Designing a nanobody against a ribonuclease P protein

The target is the ribonuclease P protein component from Bacteroidota: MERPLSAVPDQQFPKRERLTSKKKIEELFKKGSSVYLYPFRLQYLPGPPADDARPEVLFSVSKRYFKRAVDRNLIRRRLREAYRTSRAELLGGVPPAKLPACVAFVYTAKEPLAFDLLKKKLILVWQRMLLQEEPPKSSSK

The starting nanobody, numbered sequentially along its chain, is: QVQLVESGGGLVQAGGSLRLSCAASGFTSNLNYAAWYRQAPGKEREWVAAISDDGDQTKYADSVKGRFTISRDNAKNTVYLQMNSLKPEDTAVYYCYVTQGGVYWGQGTQVTVSA

Predicted starting complex, target first:
Amino acid sequence: MERPLSAVPDQQFPKRERLTSKKKIEELFKKGSSVYLYPFRLQYLPGPPADDARPEVLFSVSKRYFKRAVDRNLIRRRLREAYRTSRAELLGGVPPAKLPACVAFVYTAKEPLAFDLLKKKLILVWQRMLLQEEPPKSSSK
Amino acid sequence: QVQLVESGGGLVQAGGSLRLSCAASGFTSNLNYAAWYRQAPGKEREWVAAISDDGDQTKYADSVKGRFTISRDNAKNTVYLQMNSLKPEDTAVYYCYVTQGGVYWGQGTQVTVSA
Repeated sequence: MERPLSAVPDQQFPKRERLTSKKKIEELFKKGSSVYLYPFRLQYLPGPPADDARPEVLFSVSKRYFKRAVDRNLIRRRLREAYRTSRAELLGGVPPAKLPACVAFVYTAKEPLAFDLLKKKLILVWQRMLLQEEPPKSSSK
Repeated sequence: QVQLVESGGGLVQAGGSLRLSCAASGFTSNLNYAAWYRQAPGKEREWVAAISDDGDQTKYADSVKGRFTISRDNAKNTVYLQMNSLKPEDTAVYYCYVTQGGVYWGQGTQVTVSA
């Protein structure tokens, strides 16, 4: 009743795409690779994603620059909206082997930014992440 | 209307070179990510090379690394693929792929490398 059929899947940021595992988050920040494009630092682990070729994603906003939880939550909501509305451009035409397993978008600006700028920079920093040389995996077994 | 036009394909002998171009028109701003894919008959389309919006980062499939160079001219909204030391295995239809508010594919250009 509460949330059985809330929205069309392509227009949502589904729970399965939300990075919530404490263990995975710790691994991501300890061992992950990073790429930077203001206002984002992307922290990521190599892929492919688990089933269905969809990365798990987290949006992080610093308490250092945004003391009130309401301000941080507003920024996270805008980042999630920018991600959700950009999914076709982020995921389209990209082979699953080129997608990360999980990603944290770390917001590094000291103030809120305009939505159109956030969306543009989010797309660009993601695309730069895809072009990073991955550290060699033990692919030779 | 958004349009991608690939050119520069053709028939070339092994060891030869070709330069592919992908001219984009109808976009309101510079392209973001751009890439080249290829598809040989009976095979899946495979990623070949990609370039960042500003041209500073590039990445290549292992099979073409050192032989192919992707580049772009943002003033002309054009993406290039310089293909050197061509091999018969490079024979395929080559597709331009770009993003800018969505994803866009060209119609493809044939490259045939004879032994």

All structures and outcomes here are computational predictions, untested by experiment.

What happens when CDR2 receives p.Ala50Phe, p.Ser52Leu and p.Gln57Tyr? Predicted affinity is much lower than for the starting design. Originally, Ala50 and Ser52 only graze the target's Leu131, while Gln57 rests against target Arg128 and Leu131. Larger side chains could cover that leucine, but together they may crowd it. The variant has no reliable binding pose, so its contacts are unknown.

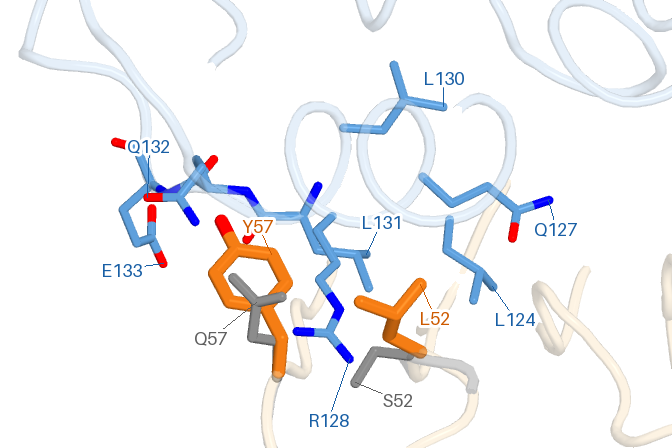
Mutations p.Gln57Tyr and p.Ser52Leu, overlaid on the earlier pose near target Arg128 and Leu131, with old side chains gray, new ones orange and target residues blue. Here and below, any dashes link polar atoms that lie close in one sampled model; the text follows the consensus of the predictions, so the two can differ.

How about p.Tyr33Phe in CDR1, p.Ser52Leu in CDR2, and p.Tyr97Lys and p.Gly102His in CDR3? The calculation disfavors them. Phe33 still lies against target Gln127 and Leu131, and Leu52 reaches target Leu124. However, the pose shifts, and hydrogen bonds from binder positions 33, 97 and 102 to target Gln127, Gly92 and Glu89, respectively, disappear. So does the salt bridge from binder Asp53 to target Arg128. The new contacts apparently fail to repay these losses.

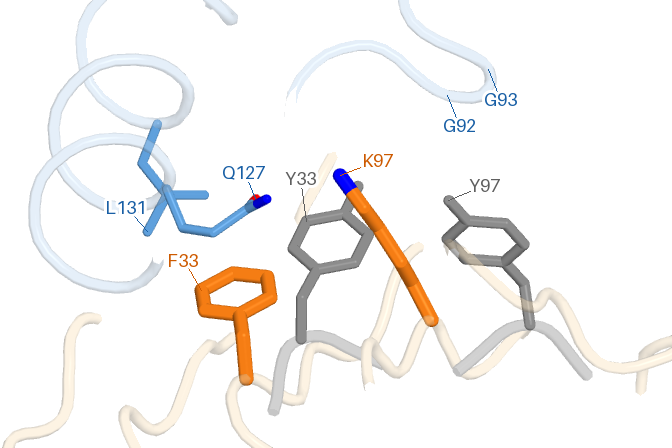
Mutations p.Tyr33Phe and p.Tyr97Lys with target Gly92, Gly93, Gln127 and Leu131.

What do p.Asn32Asp, p.Tyr33Phe, p.Gln100Asn and p.Val103Gly do across CDR1 and CDR3? They are predicted to destabilize the complex severely, leaving no trustworthy pose. Binder Asn32 had hydrogen-bonded to target Glu89, which an aspartate would tend to repel. Glycine also removes the side chain with which Val103 leaned on target Ala88 and Glu89. Either could contribute.

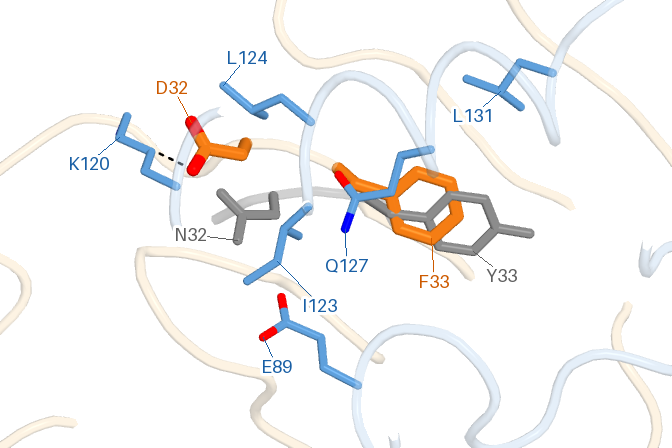
Mutations p.Asn32Asp and p.Tyr33Phe with target Glu89, Leu124, Gln127 and Leu131.

And p.Ser29Thr and p.Tyr33Leu in CDR1, with p.Tyr97Arg and p.Thr99Ser in CDR3? This set is predicted to boost binding and becomes the best design so far. Leu33 keeps tyrosine's backbone hydrogen bond to target Gln127 and its packing against Gln127 and Leu131. Ser99 retains a hydroxyl and bonds to target Glu89 and Gln127, as threonine did. Arg97 still bonds to the target's Gly92 backbone but loses the ring's packing, and position 29 makes no lasting contact. The backbone of binder Gln100 gains a hydrogen bond to Glu89, which may help, though no single mutation can take the credit.

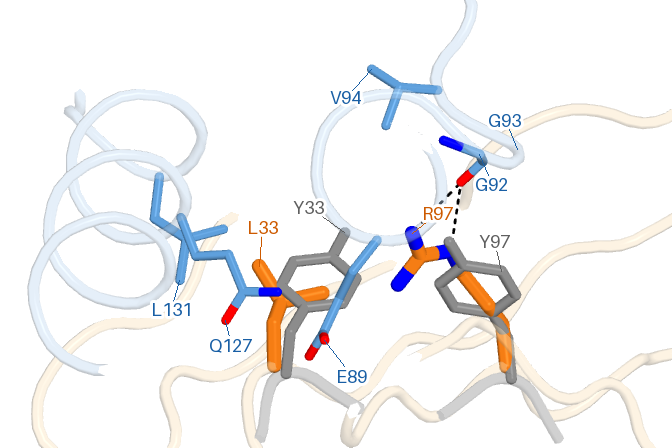
Mutations p.Tyr33Leu and p.Tyr97Arg with target Gly92, Gly93, Gln127 and Leu131.

Starting from that design, what comes of p.Ser52Tyr, p.Gln57Ile and p.Arg97Lys? Predicted affinity falls steeply, and no dependable pose emerges. Tyrosine adds bulk where serine just brushed target Leu131, and isoleucine puts a branched, nonpolar group beside target Arg128. The shorter lysine may also miss arginine's bond to target Gly92.

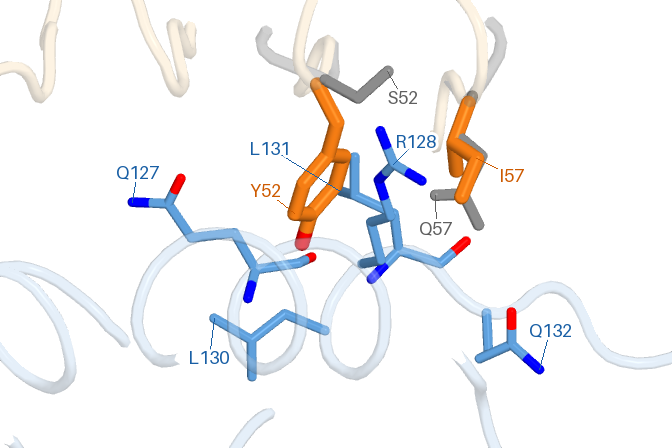
Mutations p.Gln57Ile and p.Ser52Tyr, overlaid on the earlier pose near target Arg128 and Leu131.

How does the design respond to p.Asp53Gly, p.Asp54Gly and p.Ser99His? The calculation strongly disfavors the change and cannot place the nanobody with confidence. Both CDR2 aspartates had formed salt bridges with target Arg128, and glycine offers no charge to replace them. Histidine may also be too large for serine's place by target Glu89 and Gln127.

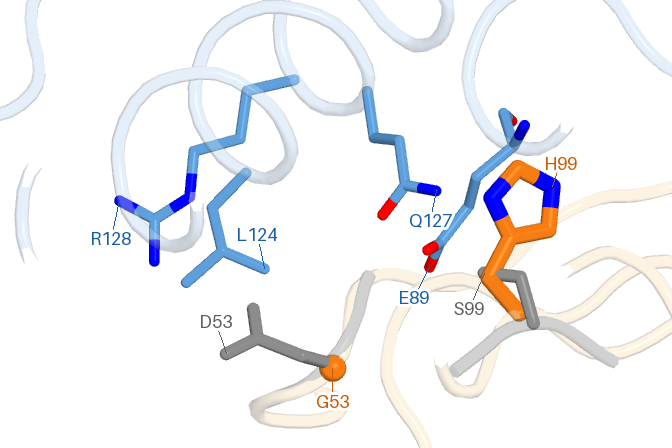
Mutations p.Ser99His and p.Asp53Gly, overlaid on the earlier pose near target Glu89, Gln127 and Arg128.

What about p.Ala50Val, p.Lys59Arg and p.Gly101Asn? They are predicted to diminish binding greatly, with no credible pose. Lys59, in CDR2, had bonded to the target backbone at Leu130 and Gln132, despite sitting near the like charge of target Lys98. Arginine keeps that charge and changes the reach. In CDR3, Gly101 had bonded to target Glu89 through its backbone, a geometry that a side chain might disturb.

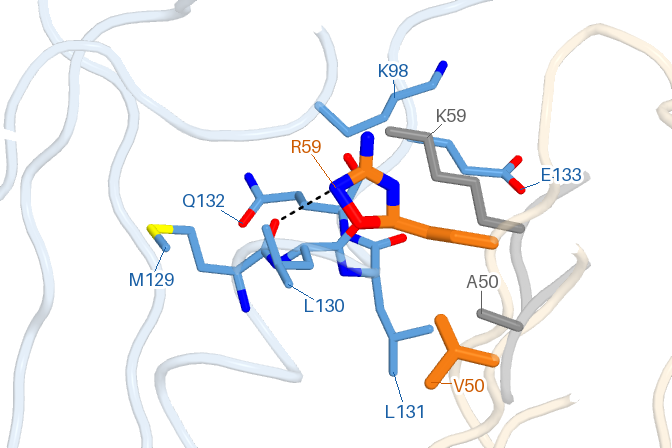
Mutations p.Lys59Arg and p.Ala50Val with target Lys98, Leu130, Leu131 and Gln132.

What if p.Leu33Tyr, p.Arg97Tyr and p.Ser99Thr restore the starting residues at those positions? Predicted affinity is lower. Positions 33 and 99 keep their target partners, and Tyr97 even regains its packing on target Gly92 and Gly93, so these contacts do not explain the drop. Since Thr29 remains, it seems insufficient by itself to account for the earlier gain.

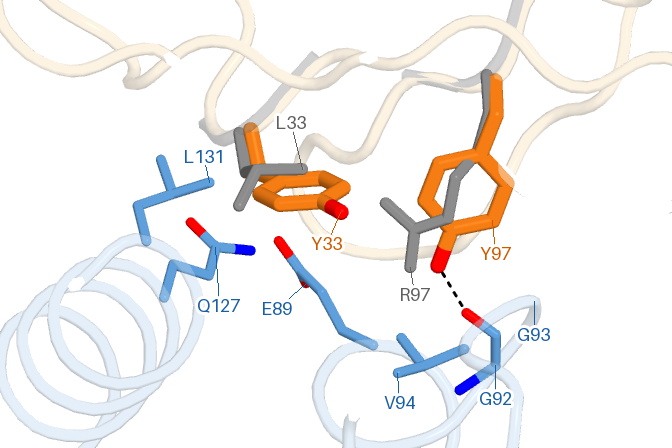
Mutations p.Leu33Tyr and p.Arg97Tyr with target Gly92, Gly93, Gln127 and Leu131.

Where do p.Asn32Gly, p.Arg97Lys and p.Gly101Leu lead? The trio is predicted to destabilize the complex markedly, and the pose becomes uncertain. Losing the Asn32 side chain removes its bond to target Glu89 and its contact with target Leu124. Leucine meanwhile adds bulk where the CDR3 backbone meets that same glutamate.

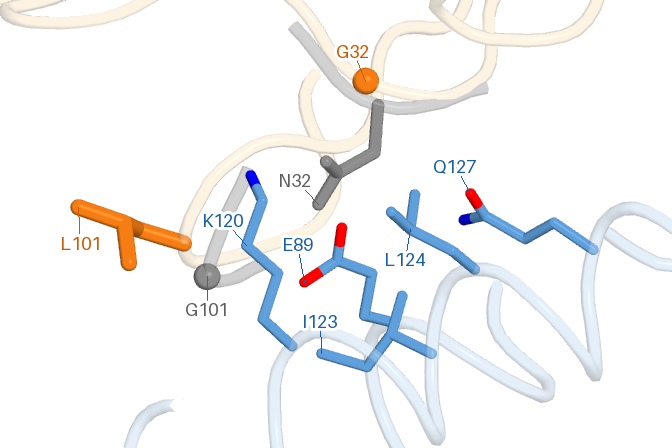
Mutations p.Gly101Leu and p.Asn32Gly, overlaid on the earlier pose near target Glu89 and Leu124.

What is the effect of p.Ile51Tyr, p.Arg97Ser, p.Ser99Ile and p.Gly101Ser? Predicted affinity is far lower, with no well-defined pose. Isoleucine lacks the hydroxyl that suited position 99 to target Glu89 and Gln127, and Ser97 is probably too short to reach target Gly92. Ile51 in CDR2 had hardly touched the target, so tyrosine there could act through the nanobody's own structure.

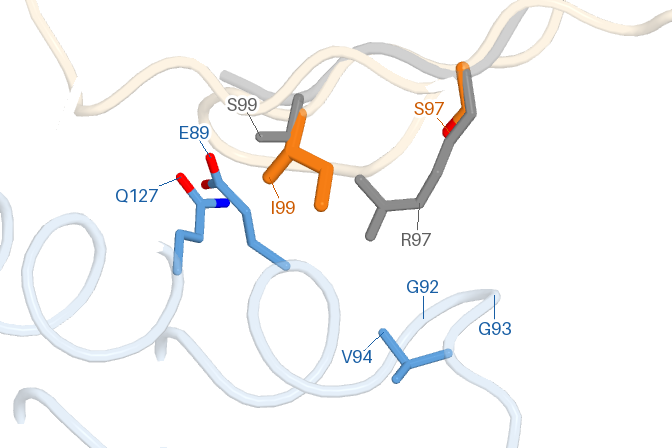
Mutations p.Ser99Ile and p.Arg97Ser, overlaid on the earlier pose near target Glu89, Gly92 and Gln127.

How do p.Asn32Gly, p.Asp53Val and p.Ser99Asp fare? They are heavily disfavored by the calculation, which settles on no convincing pose. Valine cannot reproduce the salt bridge to target Arg128. Target Glu89 would also lose its asparagine partner and face a negative charge in place of a hydroxyl.

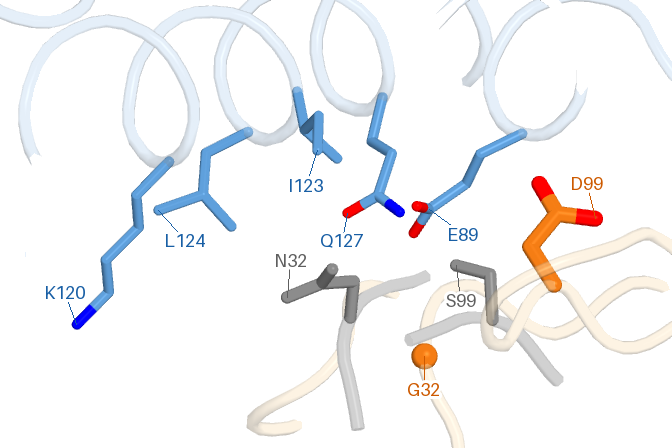
Mutations p.Ser99Asp and p.Asn32Gly with target Glu89, Leu124 and Gln127.

What follows from p.Asn32His, p.Leu33Phe and p.Asp53Tyr? This design is predicted to diminish binding sharply, and its placement is unreliable. The original residues lay against the target helix carrying Leu124, Gln127 and Leu131. Rings at all these positions may crowd it, and tyrosine gives up the charge that paired with target Arg128.

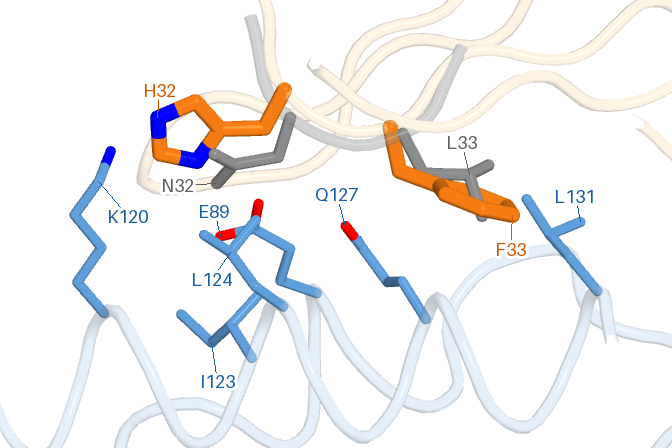
Mutations p.Leu33Phe and p.Asn32His, overlaid on the earlier pose near target Glu89, Leu124, Gln127 and Leu131.

What changes with p.Asn32Ser, p.Lys59Glu, p.Ser99Glu and p.Gly102Tyr? Predicted affinity drops a long way, and the pose is unresolved. Glu59 might attract target Lys98, but it cannot donate hydrogen bonds to the target backbone as lysine did. The other mutations all alter partners of target Glu89, with Glu99 bringing a like charge.

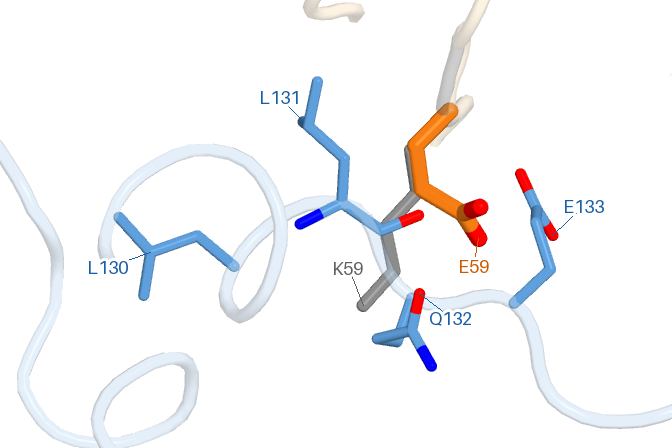
Mutation p.Lys59Glu, overlaid on the earlier pose near target Leu130, Leu131 and Gln132.

What happens when CDR3 takes p.Arg97Tyr, p.Ser99Pro, p.Gln100Asn and p.Val103Gly? The set is predicted to destabilize the complex greatly, without a reliable pose. Proline removes the hydroxyl by target Glu89 and Gln127 and constrains the loop, while glycine gives up valine's packing on target Glu89 and Gly92.

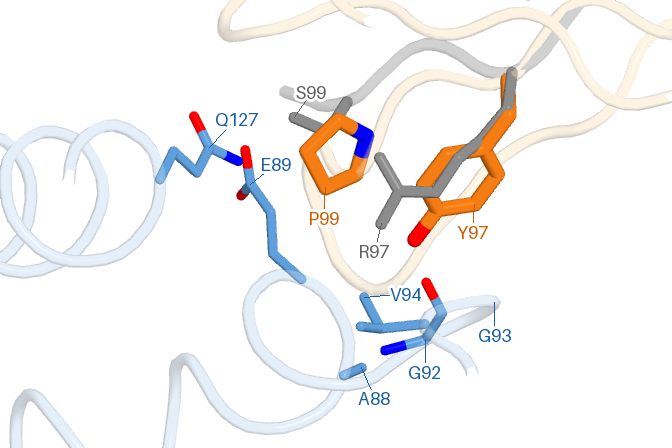
Mutations p.Arg97Tyr and p.Ser99Pro, overlaid on the earlier pose near target Glu89, Gly92 and Gln127.

And when CDR3 takes p.Arg97Tyr, p.Ser99Thr and p.Gln100Asn? Predicted affinity is much higher, making this the best design so far. Tyr97 lies against target Gly92 and Gly93, whose lack of side chains leaves room for a ring, and now bonds to the Gly93 backbone. Thr99 keeps the bonds to target Glu89 and Gln127, while Asn100 only grazes Glu89, losing glutamine's backbone bond. Elsewhere in the binder, Leu33 gains contact with Gly93, framework Trp47 bonds to its backbone, Ala50 settles against target Leu131, and Lys59 is no longer close to target Lys98.

The whole interface appears to fit more snugly. Tyr97 and Thr99 were also in a disfavored design with Tyr33 and Gln100, which suggests that Leu33, Asn100 or both matter. The preceding design also had Tyr97 and Asn100, pointing to Pro99, Gly103 or both as its problem.

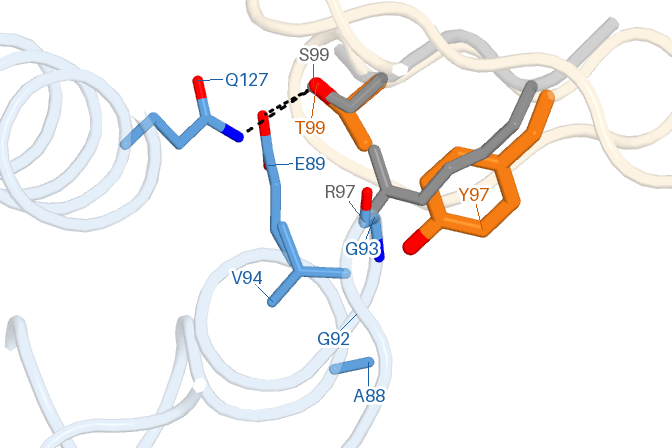
Mutations p.Arg97Tyr and p.Ser99Thr with target Glu89, Gly92, Gly93 and Gln127.

On this new background, what do p.Ala50Trp, p.Gln57Glu, p.Thr99Lys and p.Val103Leu do? The calculation strongly disfavors them and finds no secure pose. Tryptophan probably overfills the space where alanine meets target Leu131. Glu57 and Lys99 could in principle pair with target Arg128 and Glu89, but they replace residues that already hydrogen-bonded there.

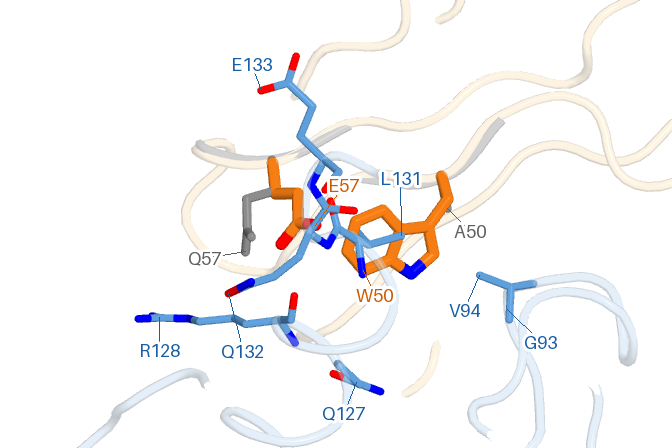
Mutations p.Ala50Trp and p.Gln57Glu, overlaid on the earlier pose near target Arg128 and Leu131.

The best design overall carries p.Ser29Thr, p.Tyr33Leu and p.Gln100Asn, with Tyr97 and Thr99 back as they began. It has a confidently modelled interface and much higher predicted affinity than the start.

Its sequence is: QVQLVESGGGLVQAGGSLRLSCAASGFTTNLNLAAWYRQAPGKEREWVAAISDDGDQTKYADSVKGRFTISRDNAKNTVYLQMNSLKPEDTAVYYCYVTNGGVYWGQGTQVTVSA

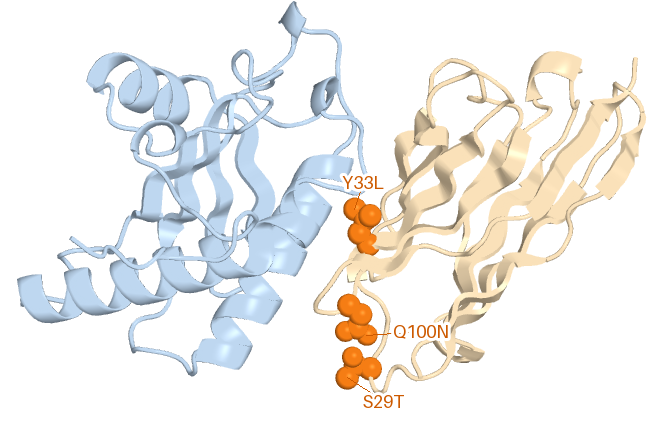
The final complex, with the target pale blue, the binder pale orange and side chains that differ from the start as orange spheres.

For this target, the predictions favor neutral hydrogen-bond donors around its Glu89: the binder's Asn32, a small hydroxyl side chain at 99, and the backbones of Gly101 and Gly102, with Val103 packed alongside. They favor Asp53 and Asp54 opposite target Arg128. Target Leu131 is covered by binder Leu33, Ala50, Gln57 and Lys59, the last two also bonding to the target backbone. The target loop around Gly92 and Gly93 is met by binder Tyr37, Trp47 and Tyr97, which offer rings and hydrogen bonds. Asn100 belongs to the favored combination, although its contacts do not show why.

The predictions argue against extra bulk at binder positions 50 and 52, lysine at 97, charged or hydroxyl-free residues at 99, and replacing Asn32, the CDR2 aspartates, the CDR3 glycines or Val103. Each of those changes came with others, so these cautions are inferences from combinations.